# Fitting a minibinder to a helical face of an acyl-CoA dehydrogenase domain

A surface built from helices poses a mixed chemical problem: small and hydrophobic side chains lie among arginines and carboxylates, and a binder has to cover the former while accommodating the latter. Here that surface belongs to an acyl-CoA dehydrogenase/oxidase C-terminal domain-containing protein from the Terrabacteria group, and its partner is a 63-residue minibinder.

Target sequence: MAAVENGRLVVASRALGLAQACLEESVNYAKDRIVLGQAIANYQLVQSKITDMSVGIEAARFLTYRLAWLRDQGVERARKEAGMAKMYAADVAMKSAIDAMQIFGAYSVSDEYPIGRYARNAKVLQIVEGNNDLQRVLIAEYELGIRKEKAKQKV

Starting binder: MFRYLAYLVPAASTKEEAEALIEKAEKSGNEELLELIYFGLEKFGFSKAMKEVLKKFKERYGR

Backbone model:
Amino acid sequence: MAAVENGRLVVASRALGLAQACLEESVNYAKDRIVLGQAIANYQLVQSKITDMSVGIEAARFLTYRLAWLRDQGVERARKEAGMAKMYAADVAMKSAIDAMQIFGAYSVSDEYPIGRYARNAKVLQIVEGNNDLQRVLIAEYELGIRKEKAKQKV
Amino acid sequence: MFRYLAYLVPAASTKEEAEALIEKAEKSGNEELLELIYFGLEKFGFSKAMKEVLKKFKERYGR
Repeated sequence: MAAVENGRLVVASRALGLAQACLEESVNYAKDRIVLGQAIANYQLVQSKITDMSVGIEAARFLTYRLAWLRDQGVERARKEAGMAKMYAADVAMKSAIDAMQIFGAYSVSDEYPIGRYARNAKVLQIVEGNNDLQRVLIAEYELGIRKEKAKQKV
Repeated sequence: MFRYLAYLVPAASTKEEAEALIEKAEKSGNEELLELIYFGLEKFGFSKAMKEVLKKFKERYGR
């Protein structure tokens, strides 16, 4: 099991899990929390954040599925695809956690709710396994045709 | 063949989709896929939905 793990695939998978949890927590809270006589799920600024989480997670899921599928087909070095999945899933997890914190308001920093932990974890995922700025450079180099193959190892 | 995809069962959009994927892996008879699914659920299943999936998986397989 551990031998088949890829650091960027692992980060993307973890980010997806955090983002999905942020969406789940936000939906549940929005349906229960009453402000000005109705559940906050009825306010369009809350709805907009829910949409952004949902769509962003879906996009990140497909990038991560593509990477996993390529690995299952024997493509070990899909570096552009690994960078895309890792970078985007981590950014989606961070954005989803921030938007979830806004939906929760003051409760977002309470130890009773996991949103604050999700935000800290999402930030870590933007940094590890080649921070997202490095992934941006990598992806752009592939698209511009200036990316060299992995540096050759000494014979 | 589906080792990395089995790893991503907790990335399914609903618990029902995750459960359907687990059922397919069970019918395959491939024990490695079941171990990869378990590992993925433990590491990446943060939502309550995926924690429920993991709980049912553990109960079924004596974990």

All structures and effects here are computed, and none has been confirmed by experiment.

At the start, binder helix 1 lies across target Leu9, Tyr65 and Ala68, with its backbone hydrogen-bonded to target Asp72. Binder helix 3, the following loop and helix 4 run along the target from Arg14 to Glu25. Each step applies swaps to the template, meaning the best design so far.

## Step 1: A12I

A12I is predicted to be severely damaging. Binder Ala12, in a loop, only grazes target Gln20, Arg61 and Tyr65, and with isoleucine the model cannot place the binder reliably. The loop may lack room for a branched side chain.

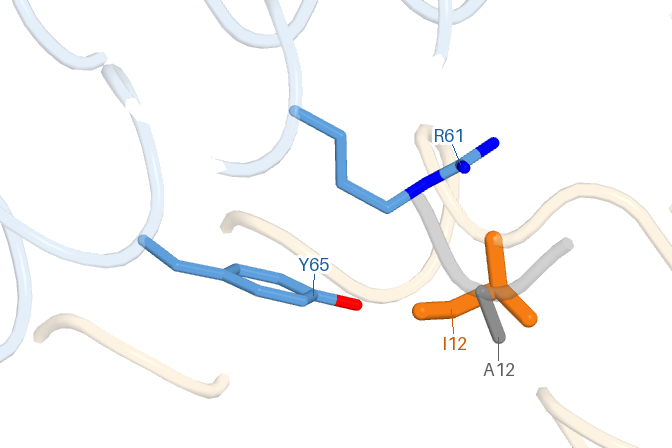
A12I beside target Arg61 and Tyr65, with the old side chain gray, the new one orange and target residues blue. The close-ups each come from a single predicted structure, whose polar contacts are dashed; the text goes by what most predictions agree on, which may be fewer bonds.

## Step 2: F2L, L5K, P10G and A49T

With F2L, L5K, P10G and A49T, the design is more likely to bind, by the model, and becomes the template. In helix 4, binder Thr49 keeps alanine's backbone hydrogen bond to target Glu24 and adds one through its hydroxyl. The other swapped positions lose their contacts, including binder Leu5's packing against target Ala68 and Trp69, while binder Arg3 trades a backbone bond to target Asp72 for a salt bridge. No single swap can be credited.

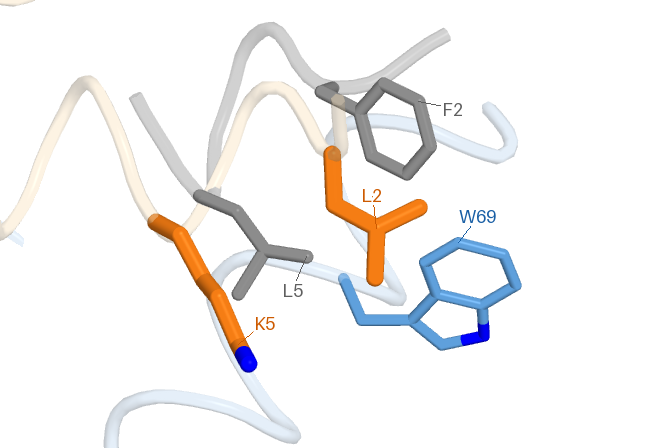
L5K and F2L with target Trp69, the old binder laid onto the new pose.

## Step 3: Y4G, A11S, K43Y and F46T

Together, Y4G, A11S, K43Y and F46T are predicted to be damaging. Binder Gly4 gives up tyrosine's packing against target Tyr65, Ala68 and Trp69. Binder Tyr43 loses a backbone bond to target Arg14, and binder Thr46 no longer covers target Arg14 and Gly17. Position 11 keeps its contacts, so the lost rings at 4 and 46 are likelier suspects.

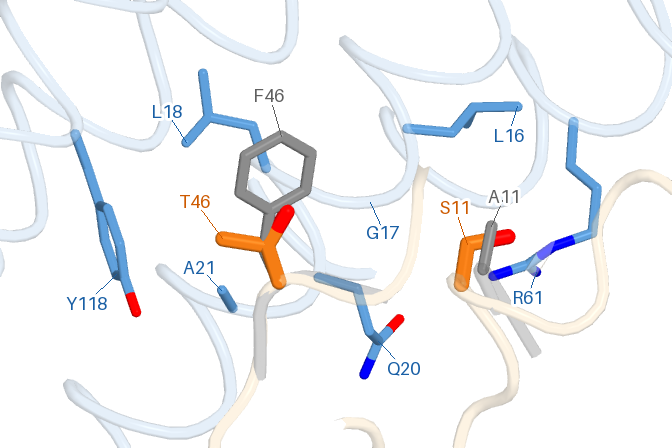
F46T and A11S with target Leu16, Gly17, Leu18, Gln20, Ala21, Arg61 and Tyr118.

## Step 4: L2D, R3N, F39M and F46K

By the model, L2D, R3N, F39M and F46K make binding far less likely. Binder Asn3 loses the salt bridge to target Asp72, and binder Lys46 reaches target Gly17 and Leu18 but drops Arg14 and Tyr118. Binder positions 2 and 39 make no lasting contact either way, which suggests the other swaps matter more.

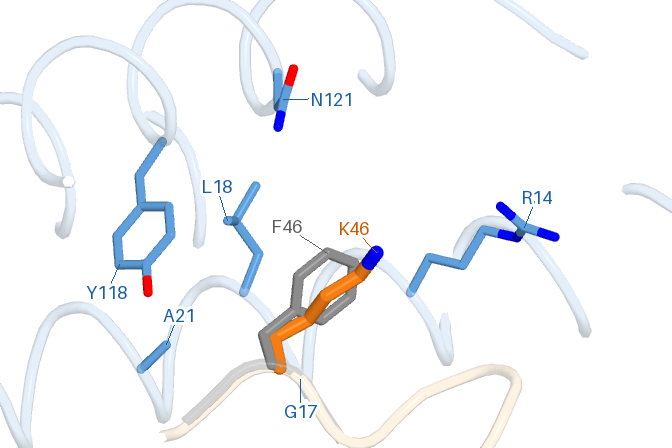
F46K among target Arg14, Gly17, Leu18, Ala21, Tyr118 and Asn121.

## Step 5: K48P

K48P leaves the design less likely to bind, by the model. At the start of helix 4, binder Lys48 offers a backbone hydrogen bond to target Glu24 and a salt bridge to target Glu25. Proline has neither an amide hydrogen nor a charge and merely rests against both, which plausibly explains the loss.

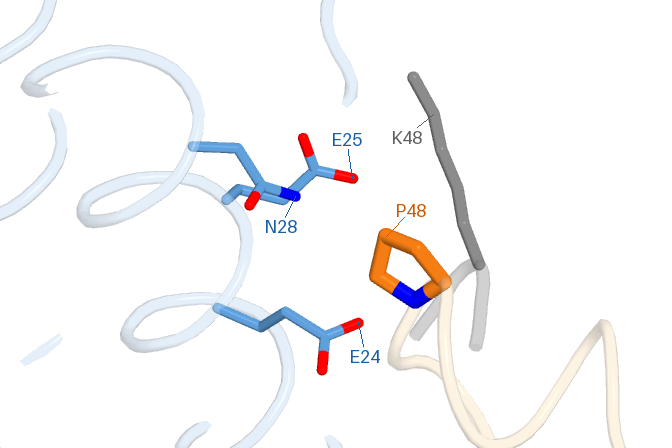
K48P next to target Glu24, Glu25 and Asn28.

## Step 6: Y4D, L8V, F44Y and F46G

The combination Y4D, L8V, F44Y and F46G is predicted to be very damaging. All four original side chains lie against the target, binder Leu8 meeting target Ser13, Thr64 and Tyr65. The variant has no dependable pose, perhaps because so much hydrophobic surface disappears at once.

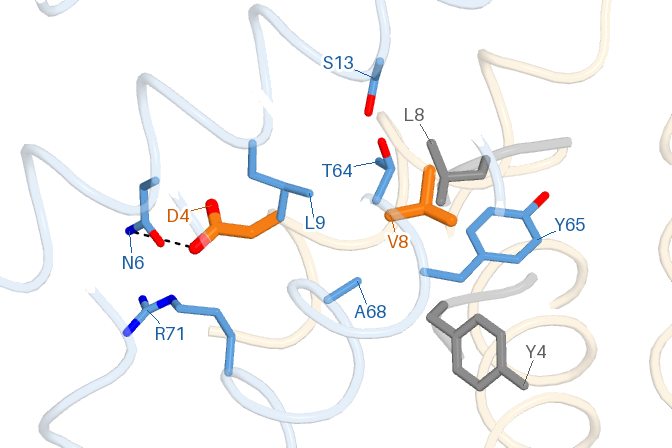
L8V and Y4D with target Asn6, Leu9, Ser13, Thr64, Tyr65, Ala68 and Arg71.

## Step 7: Y7K

With Y7K, the model finds binding much less likely. Binder Tyr7, in helix 1, leans on target Leu9, and the lysine variant settles into no convincing position. A flexible, charged chain is probably a poor substitute for a ring against leucine.

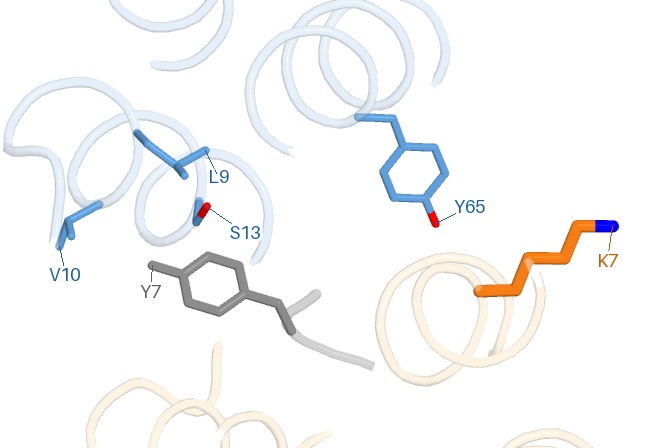
Y7K laid onto the earlier design's pose, with target Leu9, Val10, Ser13 and Tyr65.

## Step 8: K43E

K43E is predicted to be advantageous and joins the template. Binder Lys43, in helix 3, makes a backbone hydrogen bond to target Arg14, whereas glutamate forms a salt bridge with it. Offering the arginine an opposite charge is the likely benefit.

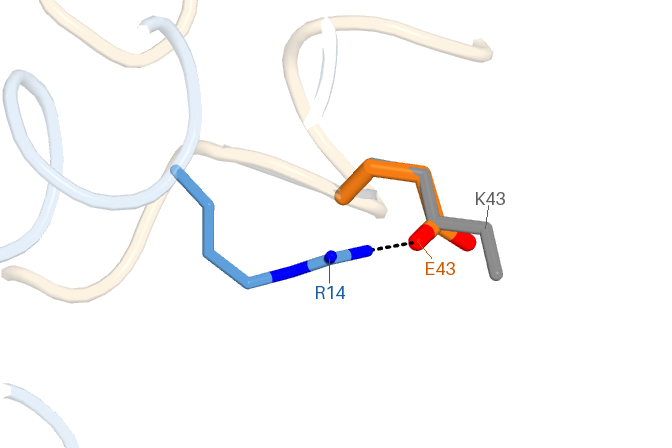
K43E beside target Arg14.

## Step 9: K5V, L8F, E17H and F46H

The prediction for K5V, L8F, E17H and F46H is strongly damaging. The pose shifts: binder Phe8 meets target Leu9 and Val10 instead of Thr64 and Tyr65, and binder His46 retains only target Gly17. Binder His17 just brushes target Arg61. Binder Val5 gains packing against target Tyr65, Ala68 and Trp69, apparently too little to compensate.

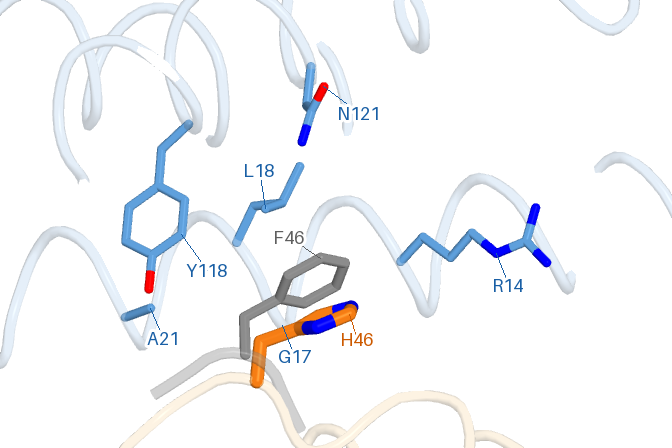
F46H among target Arg14, Gly17, Leu18, Ala21, Tyr118 and Asn121.

## Step 10: Y4D, S13Q, E43Y and F44Y

A design carrying Y4D, S13Q, E43Y and F44Y is far less likely to bind, by the model. The swaps remove binder Tyr4's ring and the charge paired with target Arg14, and alter binder Ser13, whose backbone bonds to target Gln20. No reliable pose emerges to show which matters most.

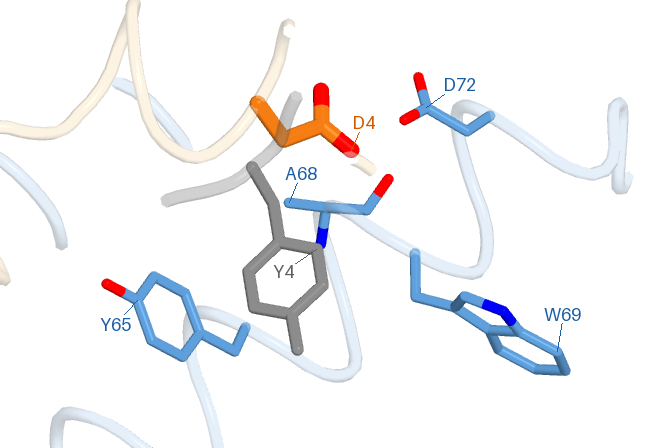
Y4D with target Tyr65, Ala68, Trp69 and Asp72.

## Step 11: Y7W, L8S, F46E and T49Y

Y7W, L8S, F46E and T49Y are predicted to be highly damaging as a set. Binder Trp7 covers more of the target, and binder Glu46 pairs with target Arg117. However, binder Ser8 loses leucine's packing and binder Tyr49 loses the hydrogen bonds to target Glu24, so the new contacts seem worth less than the old.

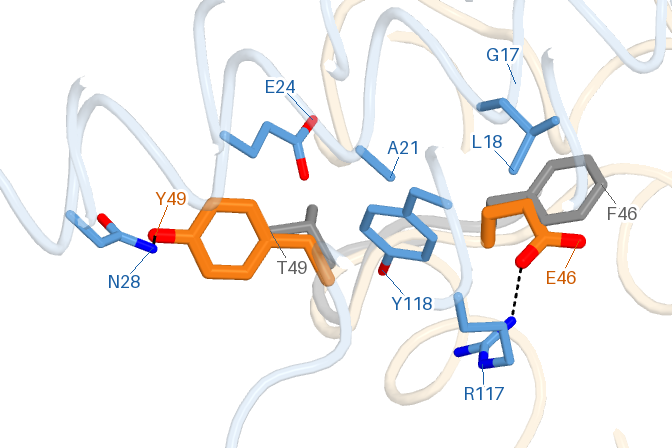
F46E and T49Y with target Gly17, Leu18, Ala21, Glu24, Asn28, Arg117 and Tyr118.

## Step 12: F44S

F44S makes binding more likely, by the model, and is carried into the template. Binder Phe44, in helix 3, lies against target Ser13 and Arg14; serine instead hydrogen-bonds to the former and to the backbone of the latter. A small hydroxyl may suit this polar spot better. Helix 1 also adjusts, with binder Tyr4 leaving target Tyr65 for Leu9 and Arg71, and binder Arg3 returning to a backbone bond with target Asp72.

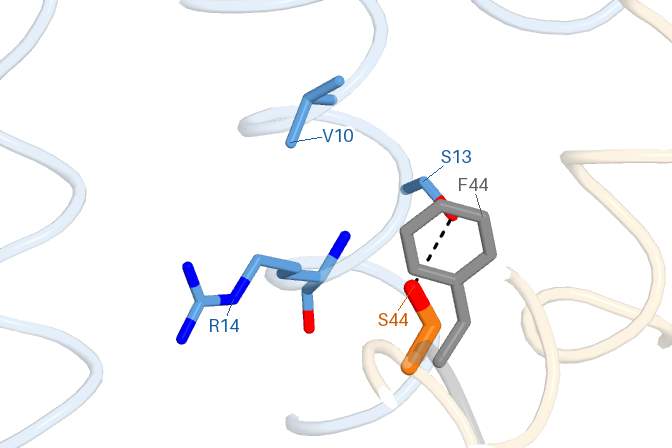
F44S beside target Val10, Ser13 and Arg14.

## Step 13: Y4L, E17D, F46T and K48E

Combining Y4L, E17D, F46T and K48E is predicted to be severely damaging. Binder Leu4 preserves tyrosine's contacts, so the cause may lie elsewhere. Binder Asp17 loses a hydrogen bond to target Tyr65, binder Thr46 leaves target Arg14, Gly17 and Leu18, and binder Glu48 puts a like charge beside target Glu25.

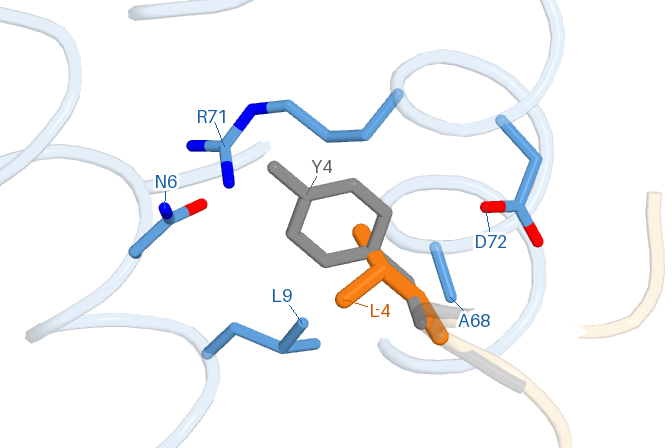
Y4L among target Asn6, Leu9, Ala68, Arg71 and Asp72.

## Step 14: S44N

S44N is predicted to be damaging. Binder Asn44 keeps the bond to the backbone of target Arg14 but presses against target Ser13 without hydrogen-bonding to it. The longer amide probably fits less well, even though binder Glu43 regains a salt bridge to target Arg14 that the template no longer shows.

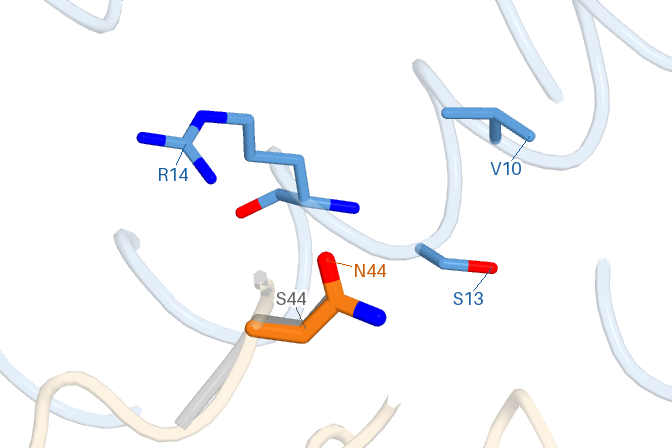
S44N beside target Val10, Ser13 and Arg14.

## Step 15: R3H

By the model, R3H makes the design less likely to bind. Binder Arg3 bonds to target Asp72 through its backbone, while histidine only skims target Ala3 and Asp72. Since the lost bond involves the main chain, the side chain may act indirectly, by seating the start of helix 1.

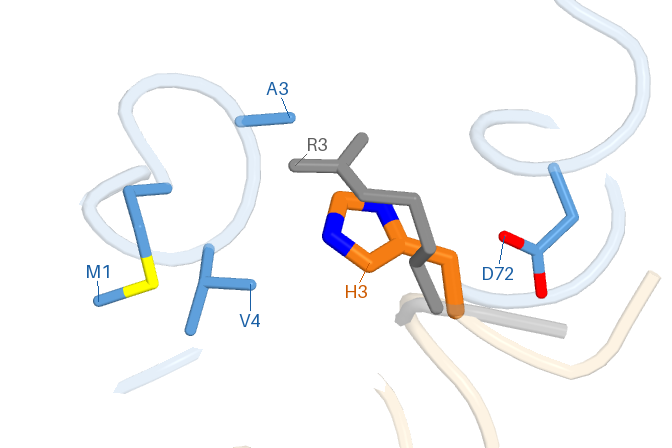
R3H near target Met1, Ala3, Val4 and Asp72.

## Step 16: Y4G

On its own, Y4G is predicted to be very damaging. Binder Tyr4 nestles among target Leu9, Ala68, Arg71 and Asp72, whereas glycine hardly reaches the surface. The pose shifts and binder residues 3 to 5 lose their backbone bonds to target Asp72, suggesting that the side chain holds this helix end in register.

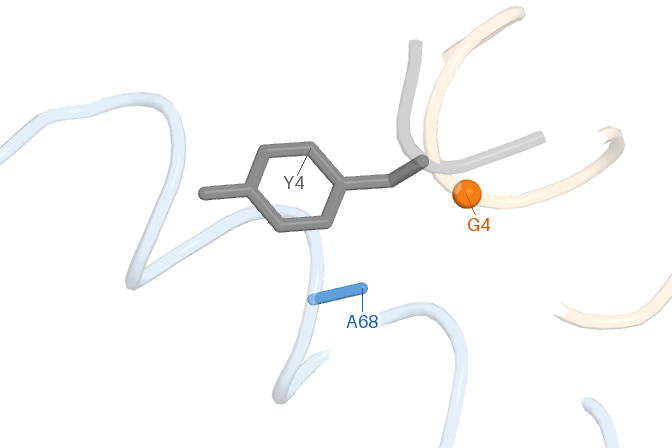
Y4G with target Ala68, the old binder laid onto the new pose.

## Step 17: K5R

K5R is predicted to be tolerated, with essentially no change, so the template keeps lysine. Binder Arg5 retains the backbone bond to target Asp72 and adds packing and a hydrogen bond with target Tyr65. The contacts do not explain why these bring no gain.

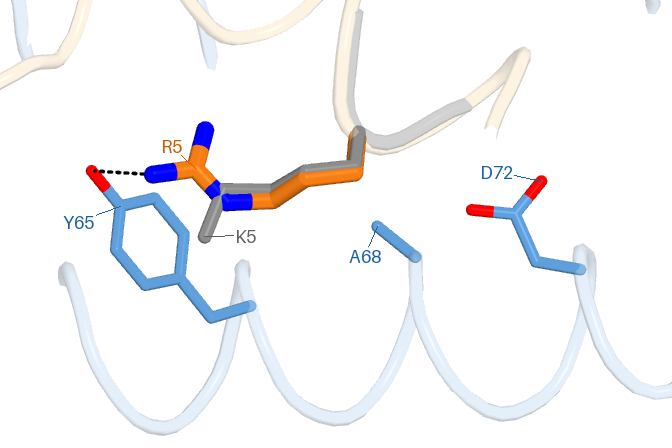
K5R beside target Tyr65, Ala68 and Asp72.

## The resulting design

The best design is the template from step 12, carrying F2L, L5K, P10G, K43E, F44S and A49T. By the model, it is far more likely to bind than the start, and its interface is predicted with confidence.

Final binder: MLRYKAYLVGAASTKEEAEALIEKAEKSGNEELLELIYFGLEESGFSKTMKEVLKKFKERYGR

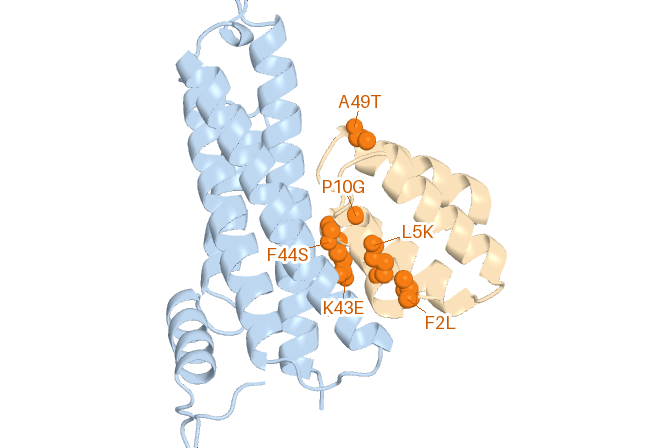
The whole final complex, target pale blue and binder pale orange, with side chains that differ from the start as orange spheres.

## What this target wants

The predictions favor a hydrophobic face on binder helix 1: a bulky residue at 4, a ring at 7 and leucine at 8, covering target Leu9, Val10, Tyr65 and Ala68. The backbone at the start of that helix bonds to target Asp72, with arginine preferred over histidine at binder position 3 and either lysine or arginine at 5. Binder Phe46 appears to anchor a second patch around target Gly17, Leu18 and Tyr118, although positions 8 and 46 are only ever changed alongside others.

At the binder's polar positions, the predictions favor glutamate at 43 near target Arg14, though that salt bridge is absent from the final model, and serine at 44 for target Ser13. Binder Lys48 and Thr49 complement target Glu25 and Glu24. The model disfavors isoleucine at binder position 12, glycine at 4, lysine at 7, larger replacements for serine at 44, and proline or, less certainly, a negative charge at 48.